Designing a minibinder against a DUF7054 domain-containing protein

A phenylalanine on a loop is the most distinctive residue of this site on the target, a DUF7054 domain-containing protein. Facing it is a helical minibinder of 81 residues. All structures and outcomes here come from computational predictions judged at the interface, and none is measured.

Target sequence: MGGTVSTPQTDKFPLDTTESNDSLLRPSKLLLNVSIENTLGAIQVLMLPEDTVGQLVKVALMTYDKEKRRPLLKDTDPNRYQLHYSPFTLESLKVSEKLKNLGSRNFFLCSKPSSI

Starting binder: SRAMRRSLRRIERAMEREARRRGLLSGELAAKAREIVSRFHEVMEQQRRLLEAAGASEEERRRVFQRRFDDAVAVLEALLQ

In silico complex, binder last:
């Protein structure tokens, strides 16, 4: 009895084809604008909704450097910076807060107050 | 620019009056508004120096001012809610 053999197996097809594609086809990433204190303009970064404020600070500083922006920052250590909704919002955002919870796509990055 | 600065001062004074109407002495709402307006002036002076050093066009200067002004107004408006 002749059986037809042939099916090449596409492994992981359920996870690879359905869930991944659906996530990739939907706007699951956030396009955020970050202005940095003492600099002109804003940088644009792509982040995941589950990323934290701390991760955004790191990516913003790296992106500023990668884009060869001027003026050069006095300090590039992410721990020396804090994030706000704008230059005029007095409270900083919690480092561990997730970006999806913030309800904004515009942010302001500045130096933390000096400590002695 | 000058017109926008005058607009911010008017907003600051309106917020002081609103704070008094709500029974807040000359109080925390008005103090926050004054701080925001003061911060706006500081930020704009800083940006002016950077724009001058970069040789920025009038269009670039206007965009920067407008963006920062809109940010400051949004924060001031949020205080009234």

At the start, that phenylalanine, target F88, lies among binder R39, F40 and V43 of helix 2 and D71, A72 and V75 of helix 3. Farther along helix 2, binder Q46, Q47, L50 and L51 meet the target loop from N38 to L40. Each step applies its changes to the running best and is compared with it.

Step 1. Q: What does R68H, in binder helix 3, do? A: The predicted effect is strongly positive, and this becomes the running best. Arginine lies against target P87, whereas histidine meets F88, and binder K32 and I36 gain contact with target L90. A compact ring may suit the phenylalanine better than a long, charged side chain does.

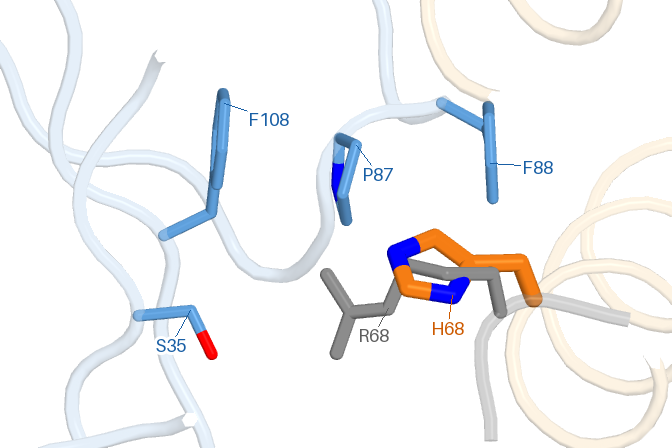
R68H near target S35, P87, F88 and F108, with the old side chain gray, the new one orange and target residues blue. Here and below, any dashes link polar atoms that lie close in one sampled model; the discussion ignores those that don't recur across predictions.

Step 2. Q: How does the binder fare with K32D, L50E and A72Y? A: It comes out far behind in the prediction, with no reliable placement on the target. Beforehand, K32 touches target L90, L50 rests on target N38, T39, L40 and P71, and A72 meets target F88. Burying a charge at 50 or crowding position 72 could each be responsible.

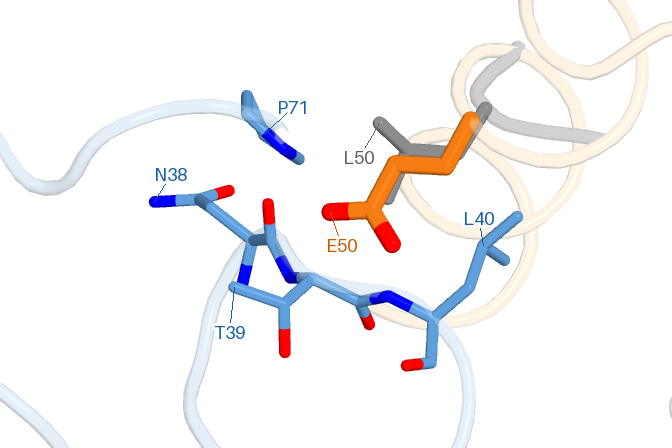
L50E, laid onto the earlier pose, with target N38, T39, L40 and P71.

Step 3. Q: What about two tyrosines in the binder, R39Y and V75Y? A: Predicted affinity is much lower, and no dependable complex emerges. Tyrosine cannot reproduce the salt bridge from R39 to target E37, and it may be too large where V75 meets target F88 and T89. The two effects cannot be separated.

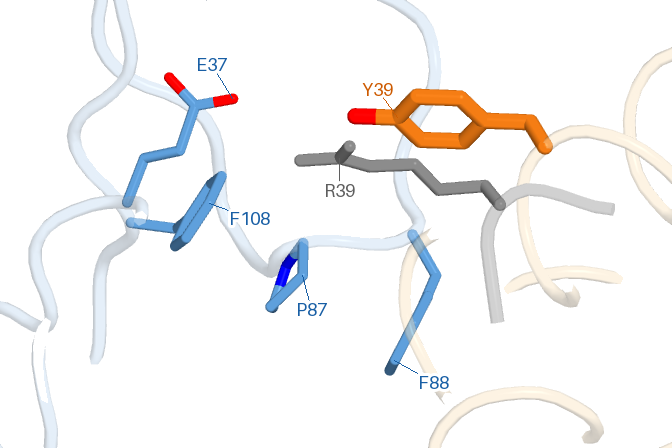
R39Y, superimposed on the earlier pose, with target E37, P87, F88 and F108.

Step 4. Q: What follows from A3R in binder helix 1 together with H68E? A: The predicted effect is negative. Position 3 has no lasting target contact in either form. At 68, histidine sits against target F88, while glutamate only grazes P87 and F88, which suggests that a carboxylate is a poor partner for these nonpolar rings.

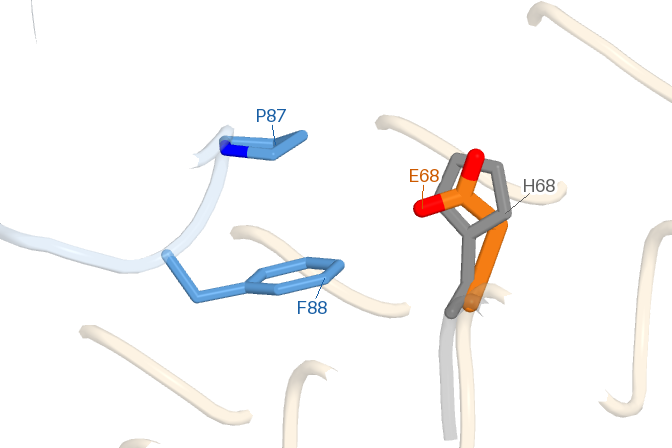
H68E beside target P87 and F88.

Step 5. Q: How do E35M, R39W and L50S, all in binder helix 2, compare? A: They fall far behind in the prediction, leaving the binder's position uncertain. E35 originally touches target L90, and R39 pairs with target E37 and hydrogen-bonds to the P87 backbone. Losing the arginine may matter, as may replacing the well-packed leucine with a small, polar serine.

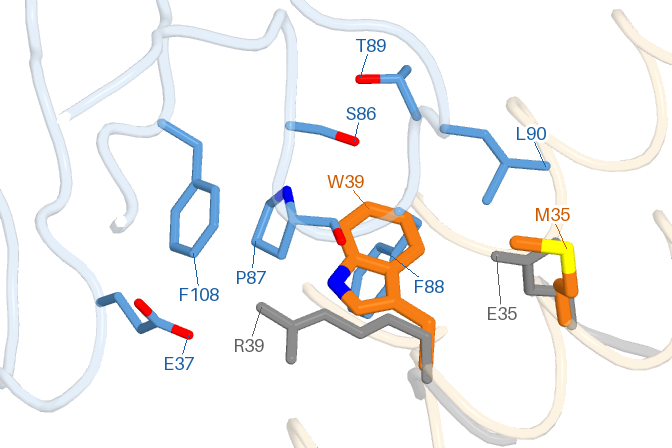
R39W and E35M, laid onto the earlier pose, with target E37, F108 and the loop from S86 to L90.

Step 6. Q: What happens when the binder takes A19L, Q46S and D71L? A: Predicted affinity is higher, and all three changes join the running best. Serine keeps the glutamine's hydrogen bond to target N38, and position 19 in helix 1 stays out of steady contact. Leucine at 71 meets target F88 as aspartate does, but offers the ring a nonpolar surface. That is a plausible source of the gain, though it is not tested alone.

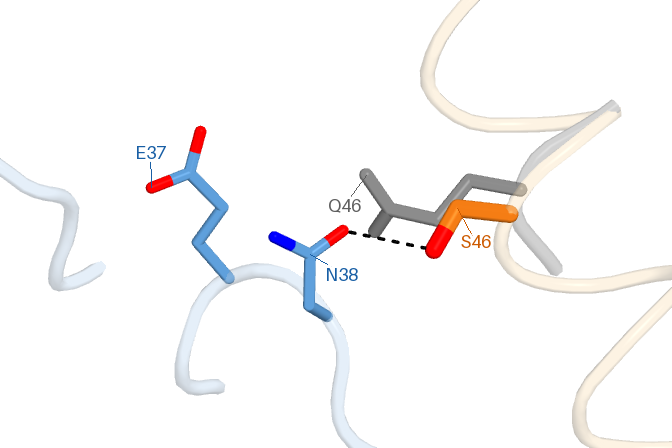
Q46S beside target E37 and N38.

Step 7. Q: Where do K32L, R39L and V43F leave the binder? A: Far behind in the prediction, without a trustworthy bound arrangement. In the running best, R39 and V43 both touch target F88, and K32 touches target L90. Phenylalanine may overfill the valine's space, or the loss of two positive charges may count. Added hydrophobicity is evidently not enough.

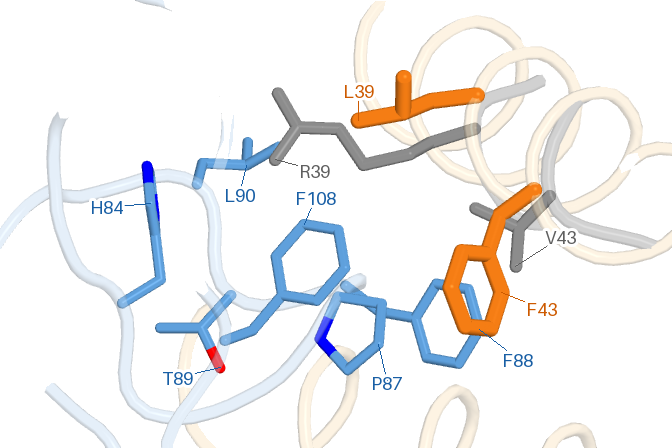
R39L and V43F, overlaid on the earlier pose, with target H84, P87, F88, T89, L90 and F108.

Step 8. Q: What comes of L51Y and H68W in the binder? A: The predicted effect is strongly negative. Tyrosine retains the leucine's contact with target L40, and tryptophan reaches target P87 as well as F88, while binder R39 loses its contact with that phenylalanine. The larger rings may disturb the fit, but neither can be singled out.

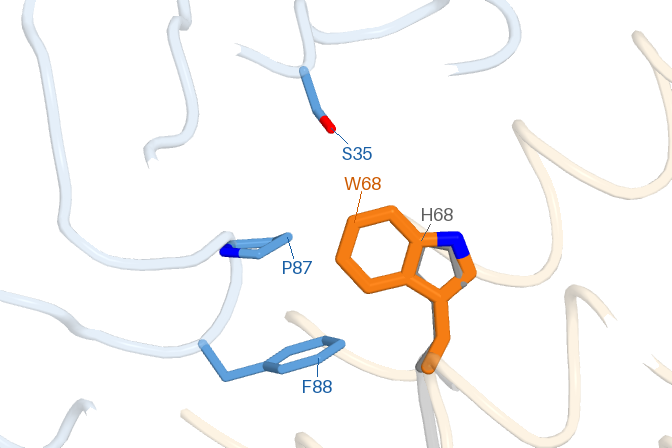
H68W with target S35, P87 and F88.

Step 9. Q: And if the binder carries K32V, R39Y and L50V? A: Predicted affinity is far lower, and the docking becomes uncertain. The original K32 and R39 reach target L90 and F88 respectively, while L50 spans the target's N38 loop and P71. Valine is shorter and less favorable in a helix, which might contribute alongside the loss of arginine.

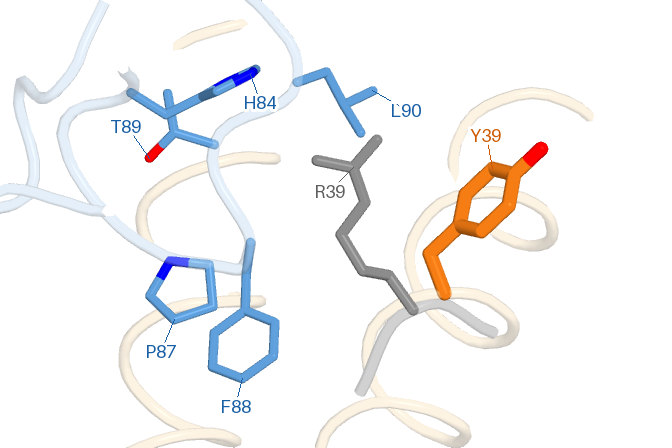
R39Y, placed on the earlier pose, with target H84, P87, F88, T89 and L90.

Step 10. Q: What does L71Y do alone in binder helix 3? A: It comes out behind in the prediction. Both side chains lie against target F88, and binder V43 even gains contact with target P87, so the contacts do not explain the decline. Leucine's smaller, wholly nonpolar shape may simply fit better.

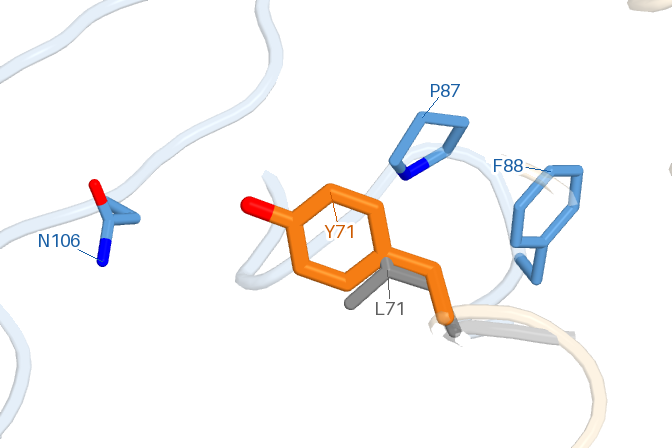
L71Y near target P87, F88 and N106.

Step 11. Q: How do M15E in binder helix 1 and E42R in helix 2 turn out? A: The pair comes out ahead in the prediction and is carried forward. Neither position contacts the target consistently, before or after. Binder R39 shifts its packing from target F88 to L90. An indirect effect through charge or helix packing is possible, but the contacts leave the cause open.

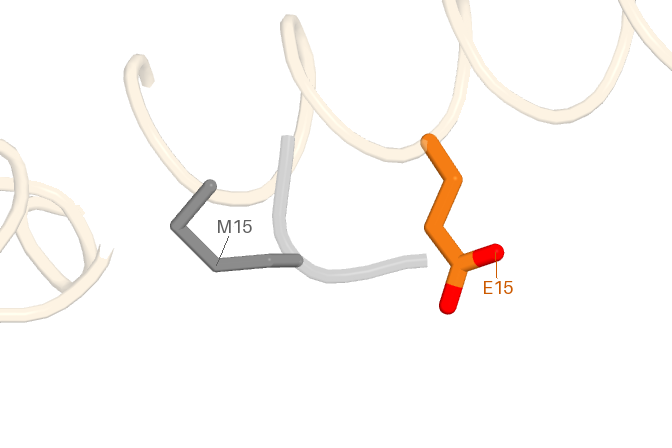
M15E, with the old binder laid onto the new pose and no target residue near enough to draw.

Step 12. Q: What is the result of K32I, E35I and L50W in the binder? A: The predicted effect is heavily negative, and no convincing binding position is found. K32 and E35 previously lie against target L90, where isoleucine might seem a natural partner. Any benefit could be outweighed by forcing tryptophan into the leucine's place beside target L40 and P71.

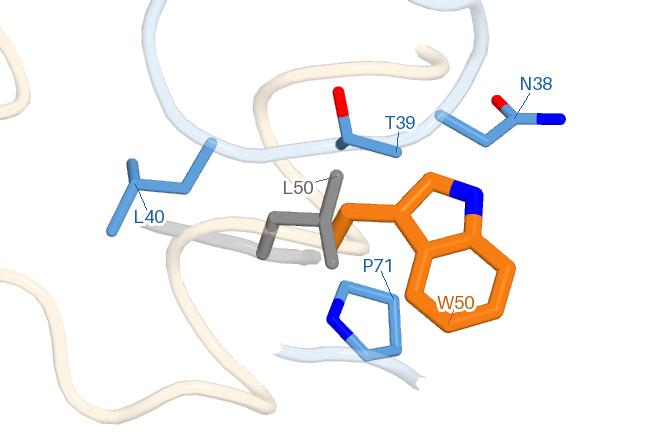
L50W with target N38, T39, L40 and P71.

Step 13. Q: How does the binder respond to L50H by itself? A: Predicted affinity is much lower. Histidine still touches target N38, L40 and P71 and adds a hydrogen bond to the N38 backbone, but gives up contact with T39. This single change isolates position 50, and suggests that leucine's nonpolar fit is worth more than the extra bond.

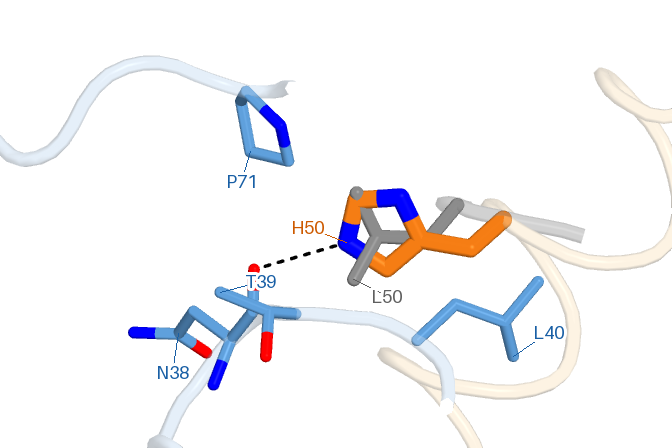
L50H against target N38, T39, L40 and P71.

Step 14. Q: What do Q47F, L51F and A72S do to the binder? A: They put it far behind in the prediction. Position 47 trades a hydrogen bond to the target T39 backbone for packing against L40. Binder F51 and S72 keep their predecessors' partners, target L40 and F88. The lost bond is one possible cause, along with added bulk or a hydroxyl beside the target's ring.

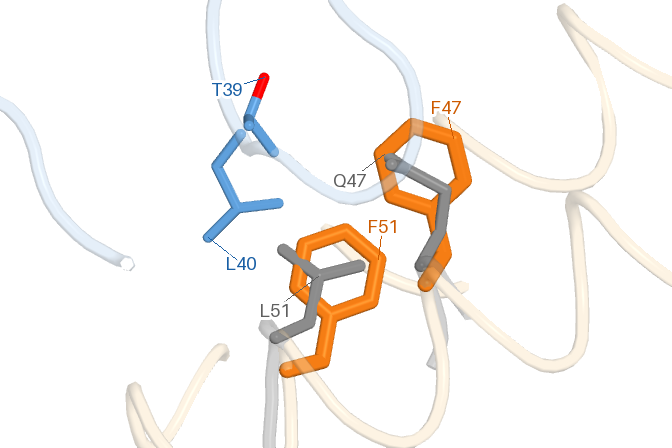
Q47F and L51F beside target T39 and L40.

Step 15. Q: How does a binder with V43W, Q47T and L50M compare? A: Its predicted affinity is far lower. Tryptophan extends beyond target F88 to E37, P87 and F108, and binder L71 gains target S86. However, threonine loses the bond to target T39 and only brushes L40, while methionine misses target P71. Wider contact at one loop may not repay a looser fit at the other.

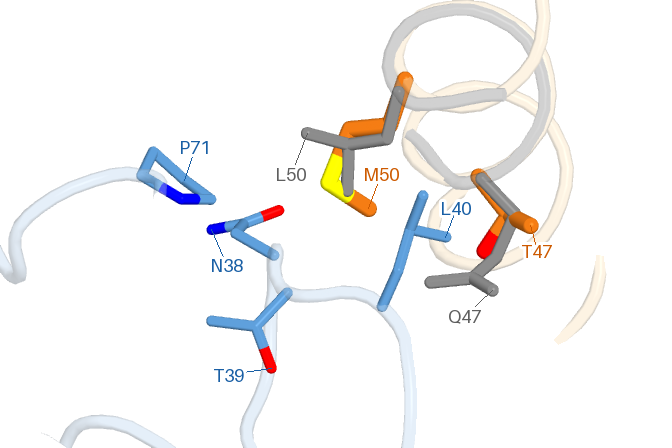
L50M and Q47T with target N38, T39, L40 and P71.

Step 16. Q: What happens with R39L, V43Q and L50T in binder helix 2? A: The predicted effect is sharply negative, and the binder cannot be placed reliably. Leucine lacks the side-chain donors of R39, which here hydrogen-bonds to the target T89 backbone. The other changes put polar groups where nonpolar residues meet target F88 and L40. Any of these could contribute.

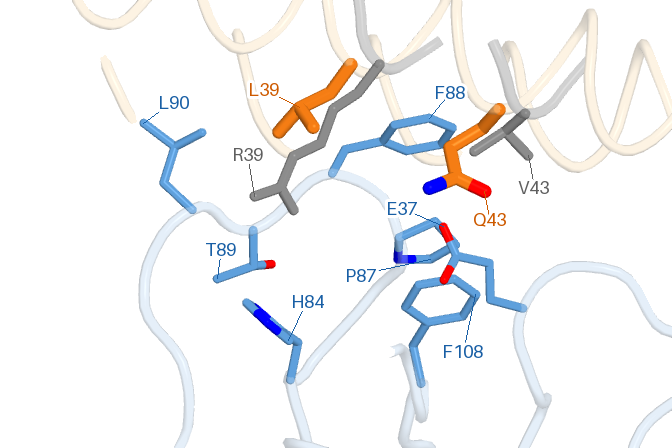
R39L and V43Q with target E37, H84, P87, F88, T89, L90 and F108.

The best design overall is that of step 11, which carries M15E, A19L, E42R, Q46S, R68H and D71L. It comes out far ahead of the start in the prediction, and its interface is modelled with confidence.

Final binder: SRAMRRSLRRIERAEERELRRRGLLSGELAAKAREIVSRFHRVMESQRRLLEAAGASEEERRRVFQRHFDLAVAVLEALLQ

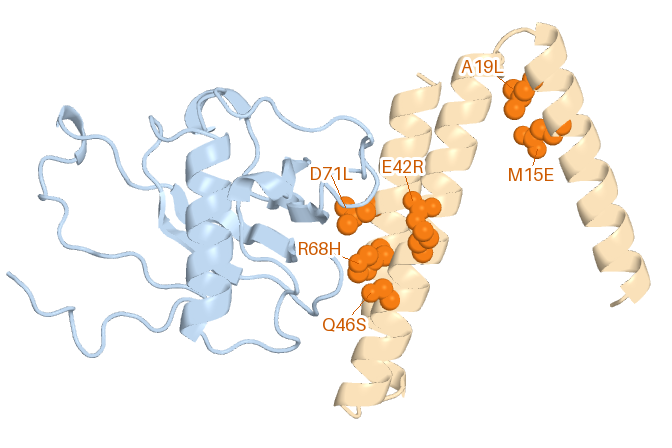
The whole final complex, with the target pale blue, the binder pale orange and side chains that differ from the start as orange spheres.

The predictions favor a close, mostly nonpolar cradle for target F88, built from binder F40, V43, H68, L71, A72 and V75. Single changes support histidine over arginine at 68 and leucine over tyrosine at 71. Nearby, binder K32, E35, I36 and R39 cover target L90. Arginine at 39 looks worth keeping, since every variant without it lacks a reliable placement, although each also carries other changes.

At the target's N38 loop, the predictions favor hydrogen-bonding side chains at binder 46 and 47, here serine and glutamine, and leucines at 50 and 51. Every replacement of L50 falls far behind, with only histidine tested alone. They disfavor charged or polar groups at 50, and combinations that put large aromatic rings at binder 43, 47, 51, 72 or 75, even when those rings touch more of the target.